# Tuning a Nanobody Against a DUF3240 Domain Protein

The target is a DUF3240 domain-containing protein from Methylobacillus.

Target sequence: MSHTLIQLVVADRLEEAVIDWLLHYPQPLVFETGEVRQYGQPLHSLKEKVAGCRQQVLFTLELPSGQVDDLRSGLYQHFSTELVRFRAMKLE

The binder is a nanobody, a single antibody domain that usually meets its target through three loops, CDR1, CDR2 and CDR3.

Starting nanobody sequence: QVQLVESGGGLVQAGGSLRLSCAASGFTSSGLNRYWYRQAPGKEREWVAAISPGGSFIRYADSVKGRFTISRDNAKNTVYLQMNSLKPEDTAVYYCNVRSYEGDSPAEDYWGQGTQVTVSA

Folding the sequences together gives this model.
């Protein structure tokens, strides 16, 4: 059974909502979160311009590869692709 | 207006079967996790089963595992609970639930009115 590493890069104001969504997922999920700073994108808010970066939250979890589309589509029914970025890497 | 309507409850003898339905209206439920709970008289509401948006994750409480089957029909915004090998201890009001997420507001639970299931010895 192949597994996929998933990263979610989440606007920090949505961190609690995404945590709650994952914790209430029908299958128990084990995930990690960490603060990240995004550089290289234009910064528009005063907070971002003062910090010199966009602060976000990185979520990391692994799923069986056949289950990834279910998670992604359910997630994007609630959260915009601009505020929650989804990345997937198939593992061996 | 978000509404959840359970149906399919009734009186059945031990060993029998029932199929519950929960129709959702006023929102699209295809991206929502769907849940069944039950509440017996004098007891707290307890979780029974859950299903993910695409149906690839399904989980059951230990007390019903192997006897109950959850499924969903996203085109009808409906979730089902097939209950087999019913026992008197399954007697309860059965509720369906969705948990809604809107921006950075706290998550909100929505409940149906419930459907009574009574299992006689």
């Amino acid at each position: 059974m192949s597994h996929t590493l998933i990263q979610l890069v989440v606007a920090d104001r949505l961190e609690e909502a995404v945590i709650d969504w994952l914790l209430h997922y029908p299958q128990p999920l084990v995930f990690e979160t960490g603060e990240v700073r995004q550089y290289g994108q234009p910064l528009h808010s005063l907070k971002e311009k003062v910090a010199g970066c966009r602060q976000q939250v990185l979520f990391t979890l692994e799923l069986p590869s056949g289950q990834v589309d279910d998670l992604r589509s359910g997630l994007y029914q609630h959260f915009s692709t601009e505020l929650v970025r989804f990345r997937a890497m198939k593992l061996e | 207006q978000v509404q959840l309507v359970e149906s399919g409850g009734g009186l059945v003898q031990a060993g029998g079967s029932l199929r519950l339905s929960c129709a959702a209206s006023g929102f699209t439920s295809s991206g929502l996790n769907r849940y069944w709970y039950r509440q017996a008289p004098g007891k707290e509401r307890e979780w029974v089963a859950a299903i993910s948006p695409g149906g690839s994750f399904i989980r059951y409480a230990d007390s019903v595992k192997g006897r109950f089957t959850i499924s969903r029909d996203n085109a009808k915004n409906t979730v089902y609970l097939q209950m087999n090998s019913l026992k008197p201890e399954d007697t309860a009001v059965y509720y369906c639930n969705v948990r809604s997420y809107e921006g950075d507001s706290p998550a909100e639970d929505y409940w149906g009115q419930g459907t009574q299931v009574t299992v006689s010895a």

Residues are numbered sequentially along each chain. The target site combines helix residues (R13, L14, E16, A17, D20, W21, H24, and G66, Q67, D70, S73, G74, Q77, H78) with loop residues Y25, P26, Q27, P28 and F79. It offers acidic, basic, aromatic and small polar surfaces close together.

Every structure and outcome here was computed by a model judging the interface; none was measured in a laboratory. Each variant was compared with the parent sequence, meaning the best design so far. The model could not place the starting nanobody reliably, so its contacts are unknown.

## 1. N33Y, Y35R and G103S

This variant combined N33Y and Y35R in CDR1 with G103S in CDR3, and was predicted to be deleterious. The parent sequence was kept. The mutations added an aromatic ring at 33, replaced one with a positive charge at 35, and put a small polar side chain at 103. With neither binder reliably placed, contacts cannot explain the result.

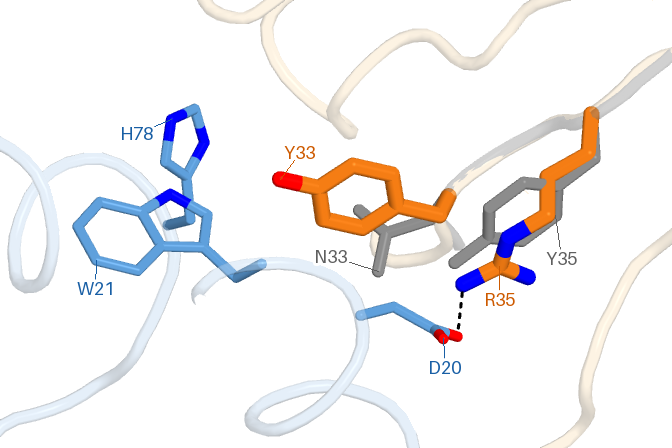
N33Y and Y35R near target residues D20, W21 and H78, with the old side chains gray, the new ones orange, the target's residues blue, and the old binder laid onto the new pose. Only one of the repeated predictions is pictured each time, with dashes for its possible hydrogen bonds; the discussion ignores those that don't recur across predictions.

## 2. G31N, Y35R and R99K

G31N and Y35R changed CDR1, while R99K changed CDR3. Predicted binding was reduced, and the parent sequence stayed in place. R99K preserved positive charge but altered the side chain's shape, whereas Y35R again exchanged an aromatic ring for a charge. No dependable contacts were available to separate the three effects.

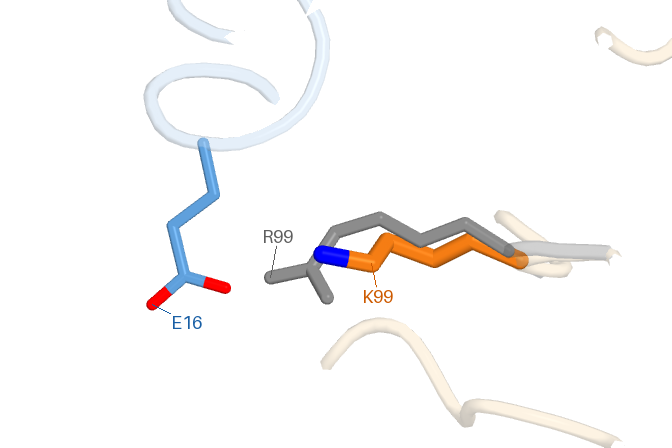
R99K near target residue E16, with the old binder laid onto the new pose.

## 3. L32F, A50K and R99K

Here L32F in CDR1 joined A50K in CDR2 and R99K in CDR3. The combination was predicted to be deleterious, so none of it was carried forward. L32F enlarged a hydrophobic side chain, and A50K replaced a small one with a long, charged one. The uncertain placement left the cause open.

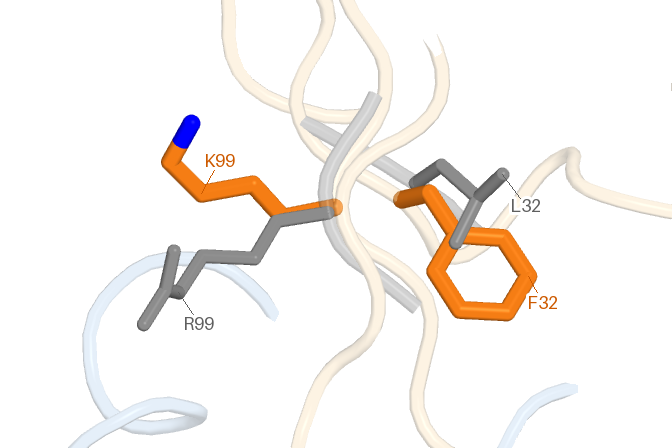
R99K and L32F, with the old binder laid onto the new pose and no target residue close enough to be drawn.

## 4. L32Y, R59L and G103M

The mutations were L32Y in CDR1, R59L in CDR2 and G103M in CDR3. Predicted binding was again reduced; the parent sequence did not change. R59L removed a positive charge, and G103M gave a bare glycine a long hydrophobic side chain. Which mutation mattered could not be read from the structures.

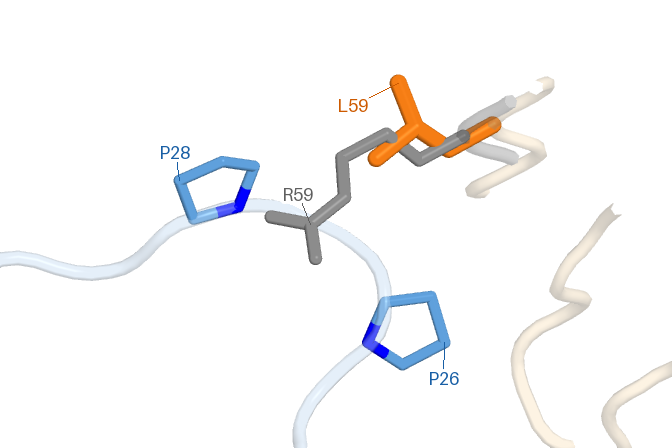
R59L near target residues P26 and P28.

## 5. S52W and Y101K

S52W placed a large aromatic side chain in CDR2, and Y101K swapped an aromatic for a charged one in CDR3. Together they were predicted to be deleterious and were not kept. There was still no trustworthy set of contacts from which to assign the loss.

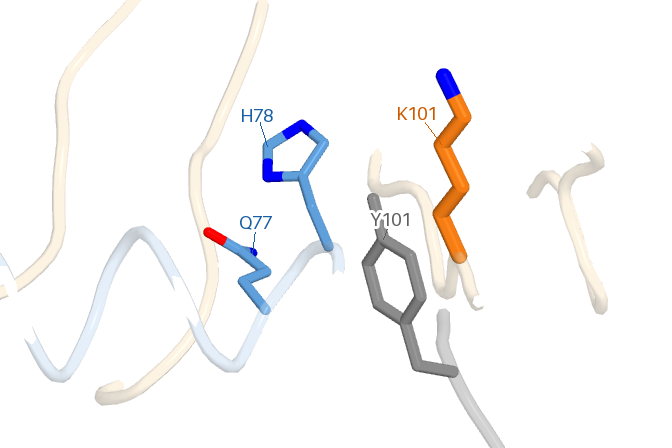
Y101K near target residues Q77 and H78, with the old binder laid onto the new pose.

## 6. A50E and Y101T

A50E introduced a negative charge in CDR2, and Y101T shortened a CDR3 side chain while removing its ring. Predicted binding was reduced, leaving the parent sequence as before. Y101T kept a hydroxyl but not the aromatic surface, though the unreliable poses cannot show whether that was the cause.

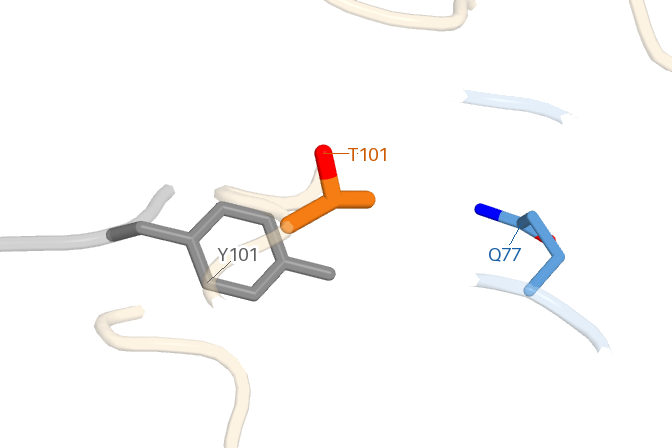
Y101T near target residue Q77, with the old binder laid onto the new pose.

## 7. S29L, S56T and S105G

S29L in CDR1, S56T in CDR2 and S105G in CDR3 were predicted to be beneficial together, and this variant became the parent sequence. The model now placed the binder clearly enough to read contacts. T56 touched target D70 and hydrogen-bonded to it through both side chain and backbone, with another backbone hydrogen bond to Q67. L29 and G105 had no steady target contact. T56 may have helped by pairing a hydroxyl with an acidic residue, but the three mutations were not separated.

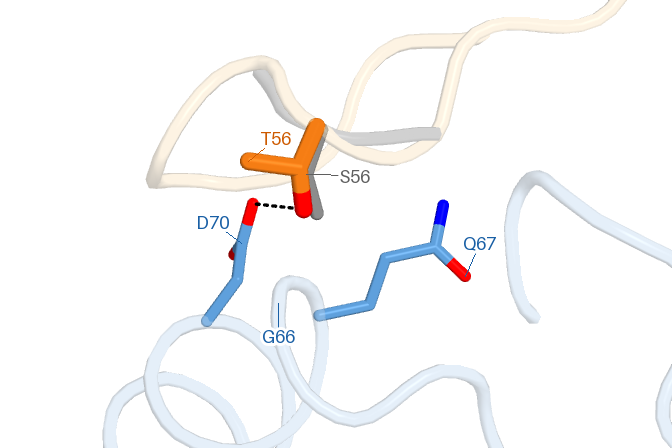
S56T near target residues G66, Q67 and D70.

## 8. P53Y and F57V

Both mutations, P53Y and F57V, lay in CDR2. The pair was predicted to be beneficial and was carried forward. P53 had made only slight contact with target Y25, D70 and G74; Y53 lay firmly against S73, G74 and Q77. V57 kept the contacts with Y25, P26, Q27 and Q67 but gave up those F57 had made with L63 and D70. N33 and S52 also lost contact with Y25, and T56 lost its hydrogen bond to Q67. The larger surface of Y53 may have offset these losses.

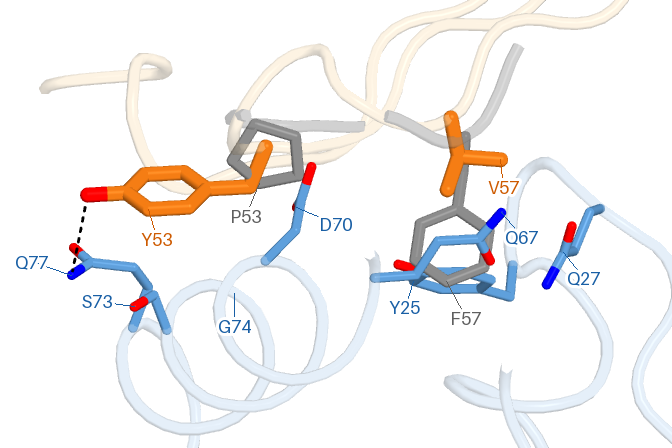
F57V and P53Y near target residues Y25, Q27, Q67, D70, S73, G74 and Q77.

## 9. Y53P and V57M

Y53P restored the original proline, while V57M lengthened a neighboring hydrophobic side chain. Predicted binding was reduced, and the parent sequence retained Y53 and V57. P53 only grazed target D70 and G74, and M57 touched Y25, Q27 and Q67 but no longer P26. Reduced contact may have contributed, without showing which mutation cost more.

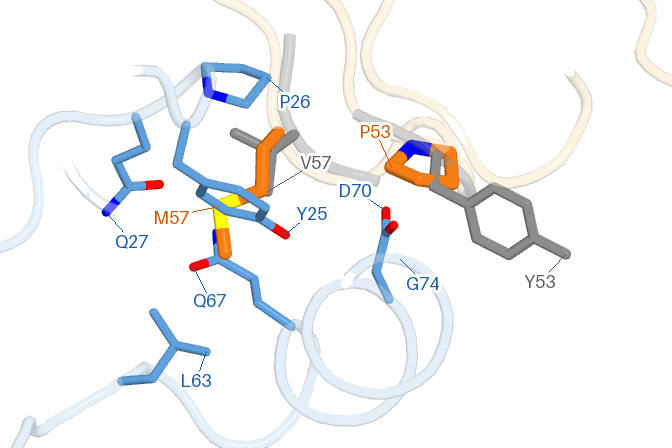
V57M and Y53P near target residues Y25, P26, Q27, L63, Q67, D70 and G74.

## 10. R59E and Y101F

R59E reversed a charge in CDR2, and Y101F removed a hydroxyl in CDR3. The variant was predicted to be strongly deleterious and was set aside. R59 had hydrogen-bonded to the backbone of target P26; E59 did not, and it also lost contact with P28. Y101 had hydrogen-bonded to D20 and to the backbones of D20 and W21, all of which F101 lost, though it gained a backbone hydrogen bond to H78. Loss of side-chain hydrogen bonding at both positions is a likely contributor.

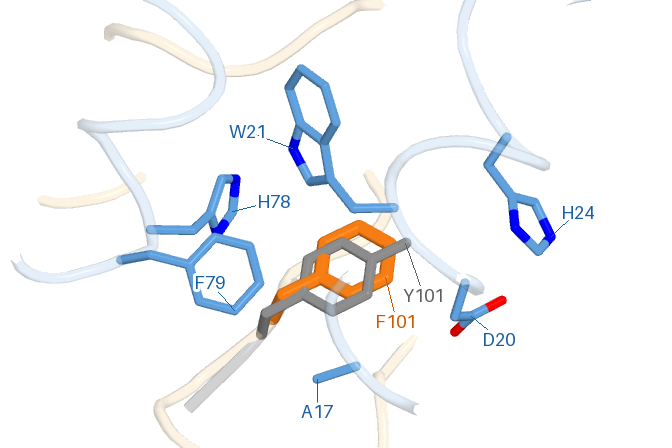
Y101F near target residues A17, D20, W21, H24, H78 and F79.

## 11. Y53P and S100I

Y53P returned proline to CDR2 once more, this time beside S100I in CDR3. Predicted binding was greatly improved, and both mutations entered the parent sequence. The direct contacts do not explain the size of the gain: P53 touched target D70, S73 and G74 only lightly, and I100 met H78 as faintly as S100 had. Elsewhere, G31 and Y101 gained backbone hydrogen bonds to Q77 and H78, respectively, and L32 came to rest against Q77.

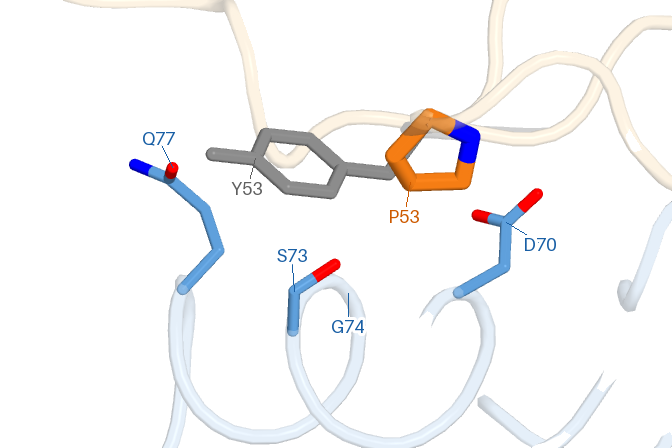
Y53P near target residues D70, S73, G74 and Q77.

## 12. Y35L and I51V

Y35L in CDR1 and I51V in CDR2 were predicted to be strongly deleterious together, so the parent sequence remained unchanged. Y35 had hydrogen-bonded to the backbone of target H24, whereas L35 made no steady contact. V51 brushed P26 much as I51 had. The loss of a polar group at 35 is a plausible reason, although contacts from G31, L32 and V57 also disappeared.

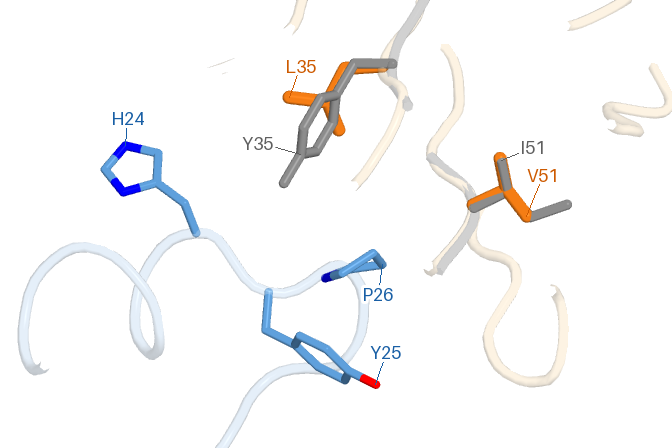
Y35L and I51V near target residues H24, Y25 and P26.

## 13. Y35F and Y101I

Y35F kept the ring but removed the hydroxyl, while Y101I removed both. Predicted binding was reduced and neither mutation was retained. F35 lost the hydrogen bond to the backbone of target H24. I101 still touched D20, W21 and F79 and kept its backbone hydrogen bond to H78, but lost the side-chain hydrogen bonds around D20 and W21. Missing hydroxyls may account for part of the decline, despite a new salt bridge between binder D104 and target R13.

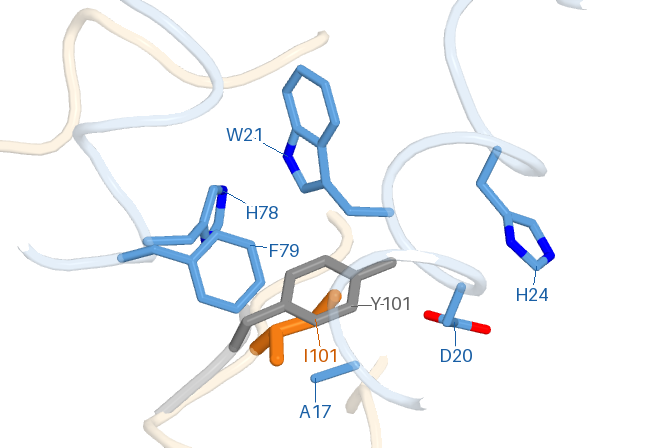
Y101I near target residues A17, D20, W21, H24, H78 and F79.

## 14. G31L, G55S and A107G

G31L, G55S and A107G changed CDR1, CDR2 and CDR3 in turn. The set was predicted to be beneficial and became the parent sequence. L31 kept the backbone hydrogen bond to target Q77 and added side-chain contact with S73 and Q77. S55 preserved G55's backbone hydrogen bond to D70, and G107 gained one to D20. D104 formed a salt bridge with R13, and P106 met E16 and D20. The added surface of L31 may have helped, but credit remains shared.

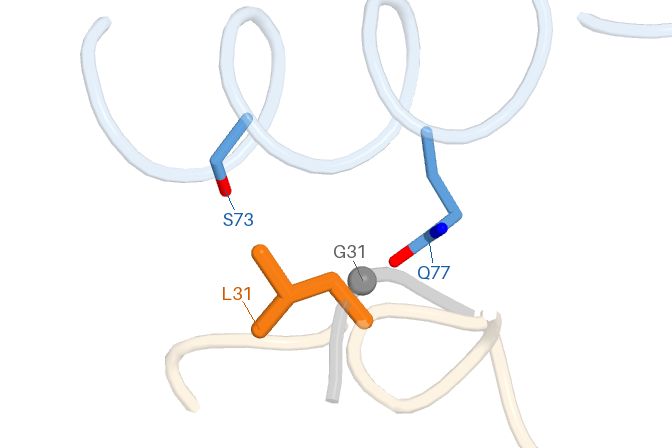
G31L near target residues S73 and Q77.

## 15. P53R, V57N and D104Y

P53R and V57N altered CDR2, and D104Y altered CDR3. Predicted binding was greatly reduced, so the parent sequence was preserved. R53 gained a hydrogen bond to target S73, and N57 gained one to Y25 but lost contact with P26. Y104 hydrogen-bonded to R13 in place of D104's salt bridge. Loss of that charge pairing may have outweighed the new polar contacts; hydrogen bonds from T28, L31 and R59 vanished too.

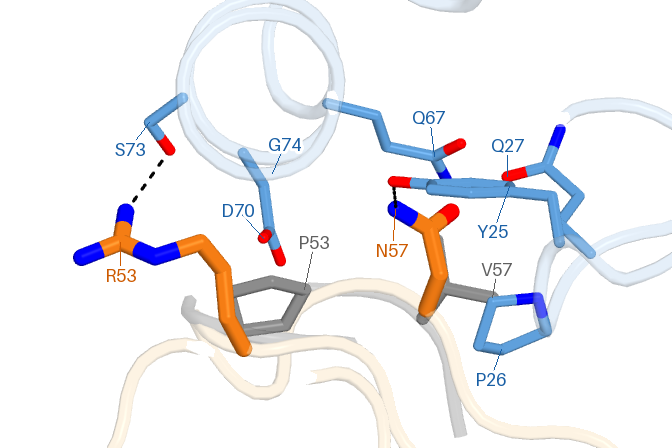
V57N and P53R near target residues Y25, P26, Q27, Q67, D70, S73 and G74.

## 16. Y35Q, R99Q and G107L

Y35Q in CDR1 was joined by R99Q and G107L in CDR3. The variant was predicted to be strongly deleterious and was not adopted. In the parent sequence, Y35 hydrogen-bonded to the backbone of target H24, R99 formed a salt bridge with D20 and touched H24, and G107 made a backbone hydrogen bond to D20. The model could no longer place the binder reliably. Neutral Q99 cannot form R99's salt bridge, which may be one cause among three mutations.

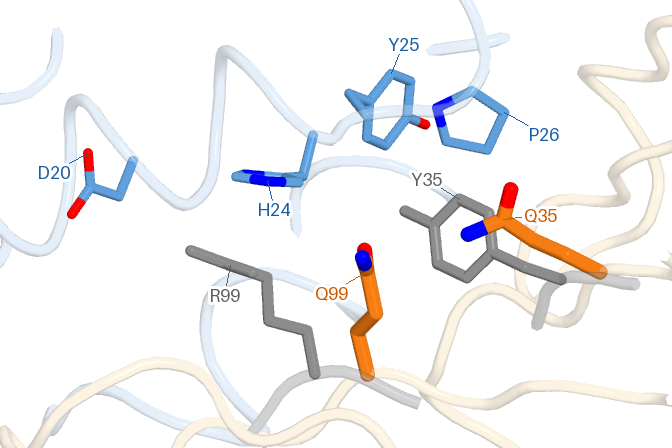
R99Q and Y35Q near target residues D20, H24, Y25 and P26.

## 17. N33G, I51M and I100S

The mutations were N33G in CDR1, I51M in CDR2 and I100S in CDR3. Predicted binding was greatly reduced, and the parent sequence stood. N33 had rested against target P26; G33, with no side chain, made no steady contact. M51 and S100 kept only the faint contacts of their predecessors with P26 and H78. The lost side chain at 33 may have contributed, as may the disappearance of backbone hydrogen bonds from T28 and L31 to Q77.

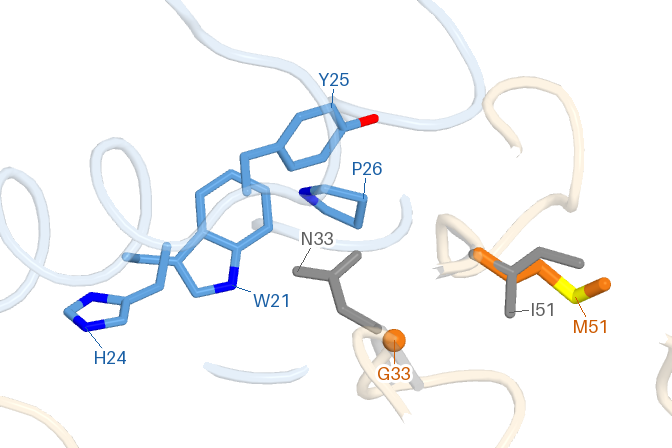
N33G and I51M near target residues W21, H24, Y25 and P26.

## The best design

The best design was the variant from trial 14, with a large predicted improvement over the start. Its changes from the starting sequence were S29L, G31L, G55S, S56T, F57V, S100I, S105G and A107G; position 53 was again proline.

Best nanobody sequence: QVQLVESGGGLVQAGGSLRLSCAASGFTLSLLNRYWYRQAPGKEREWVAAISPGSTVIRYADSVKGRFTISRDNAKNTVYLQMNSLKPEDTAVYYCNVRIYEGDGPGEDYWGQGTQVTVSA

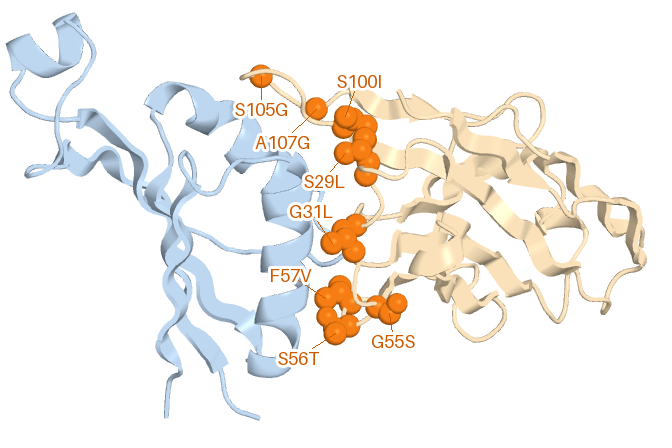
The whole final complex, with the target pale blue, the binder pale orange, and the side chains that differ from the start shown as orange spheres.

## What this target wants from a binder

In CDR3, the predictions favor Y101, whose ring and hydroxyl both engage the target around D20 and W21. K, T, F and I all appeared in weaker predicted variants. They also favor positive R99 opposite acidic D20, negative D104 opposite basic R13, and glycine at 107, where the backbone reaches D20. The evidence for D104 and G107 comes from combined mutations.

In CDR1, Y35 is favored for its hydrogen bond to the backbone of H24; R, L, F and Q never appeared in an improved variant. L31 suits the surface near S73 and Q77, while N33 provides contact with P26.

In CDR2, T56 fits beside D70, and R59 reaches the backbone of P26. Compact, hydrophobic V57 is favored over the M and N tried there, though always alongside other mutations. Position 53 is less certain: proline appeared in both improved and weakened variants, as its partners changed.

The predictions therefore advise against removing the hydroxyls of Y35 and Y101, neutralizing R99 or D104, or reversing the charge of R59. Contacts alone are an incomplete guide, since I100 arrived with a large predicted gain yet barely met the target.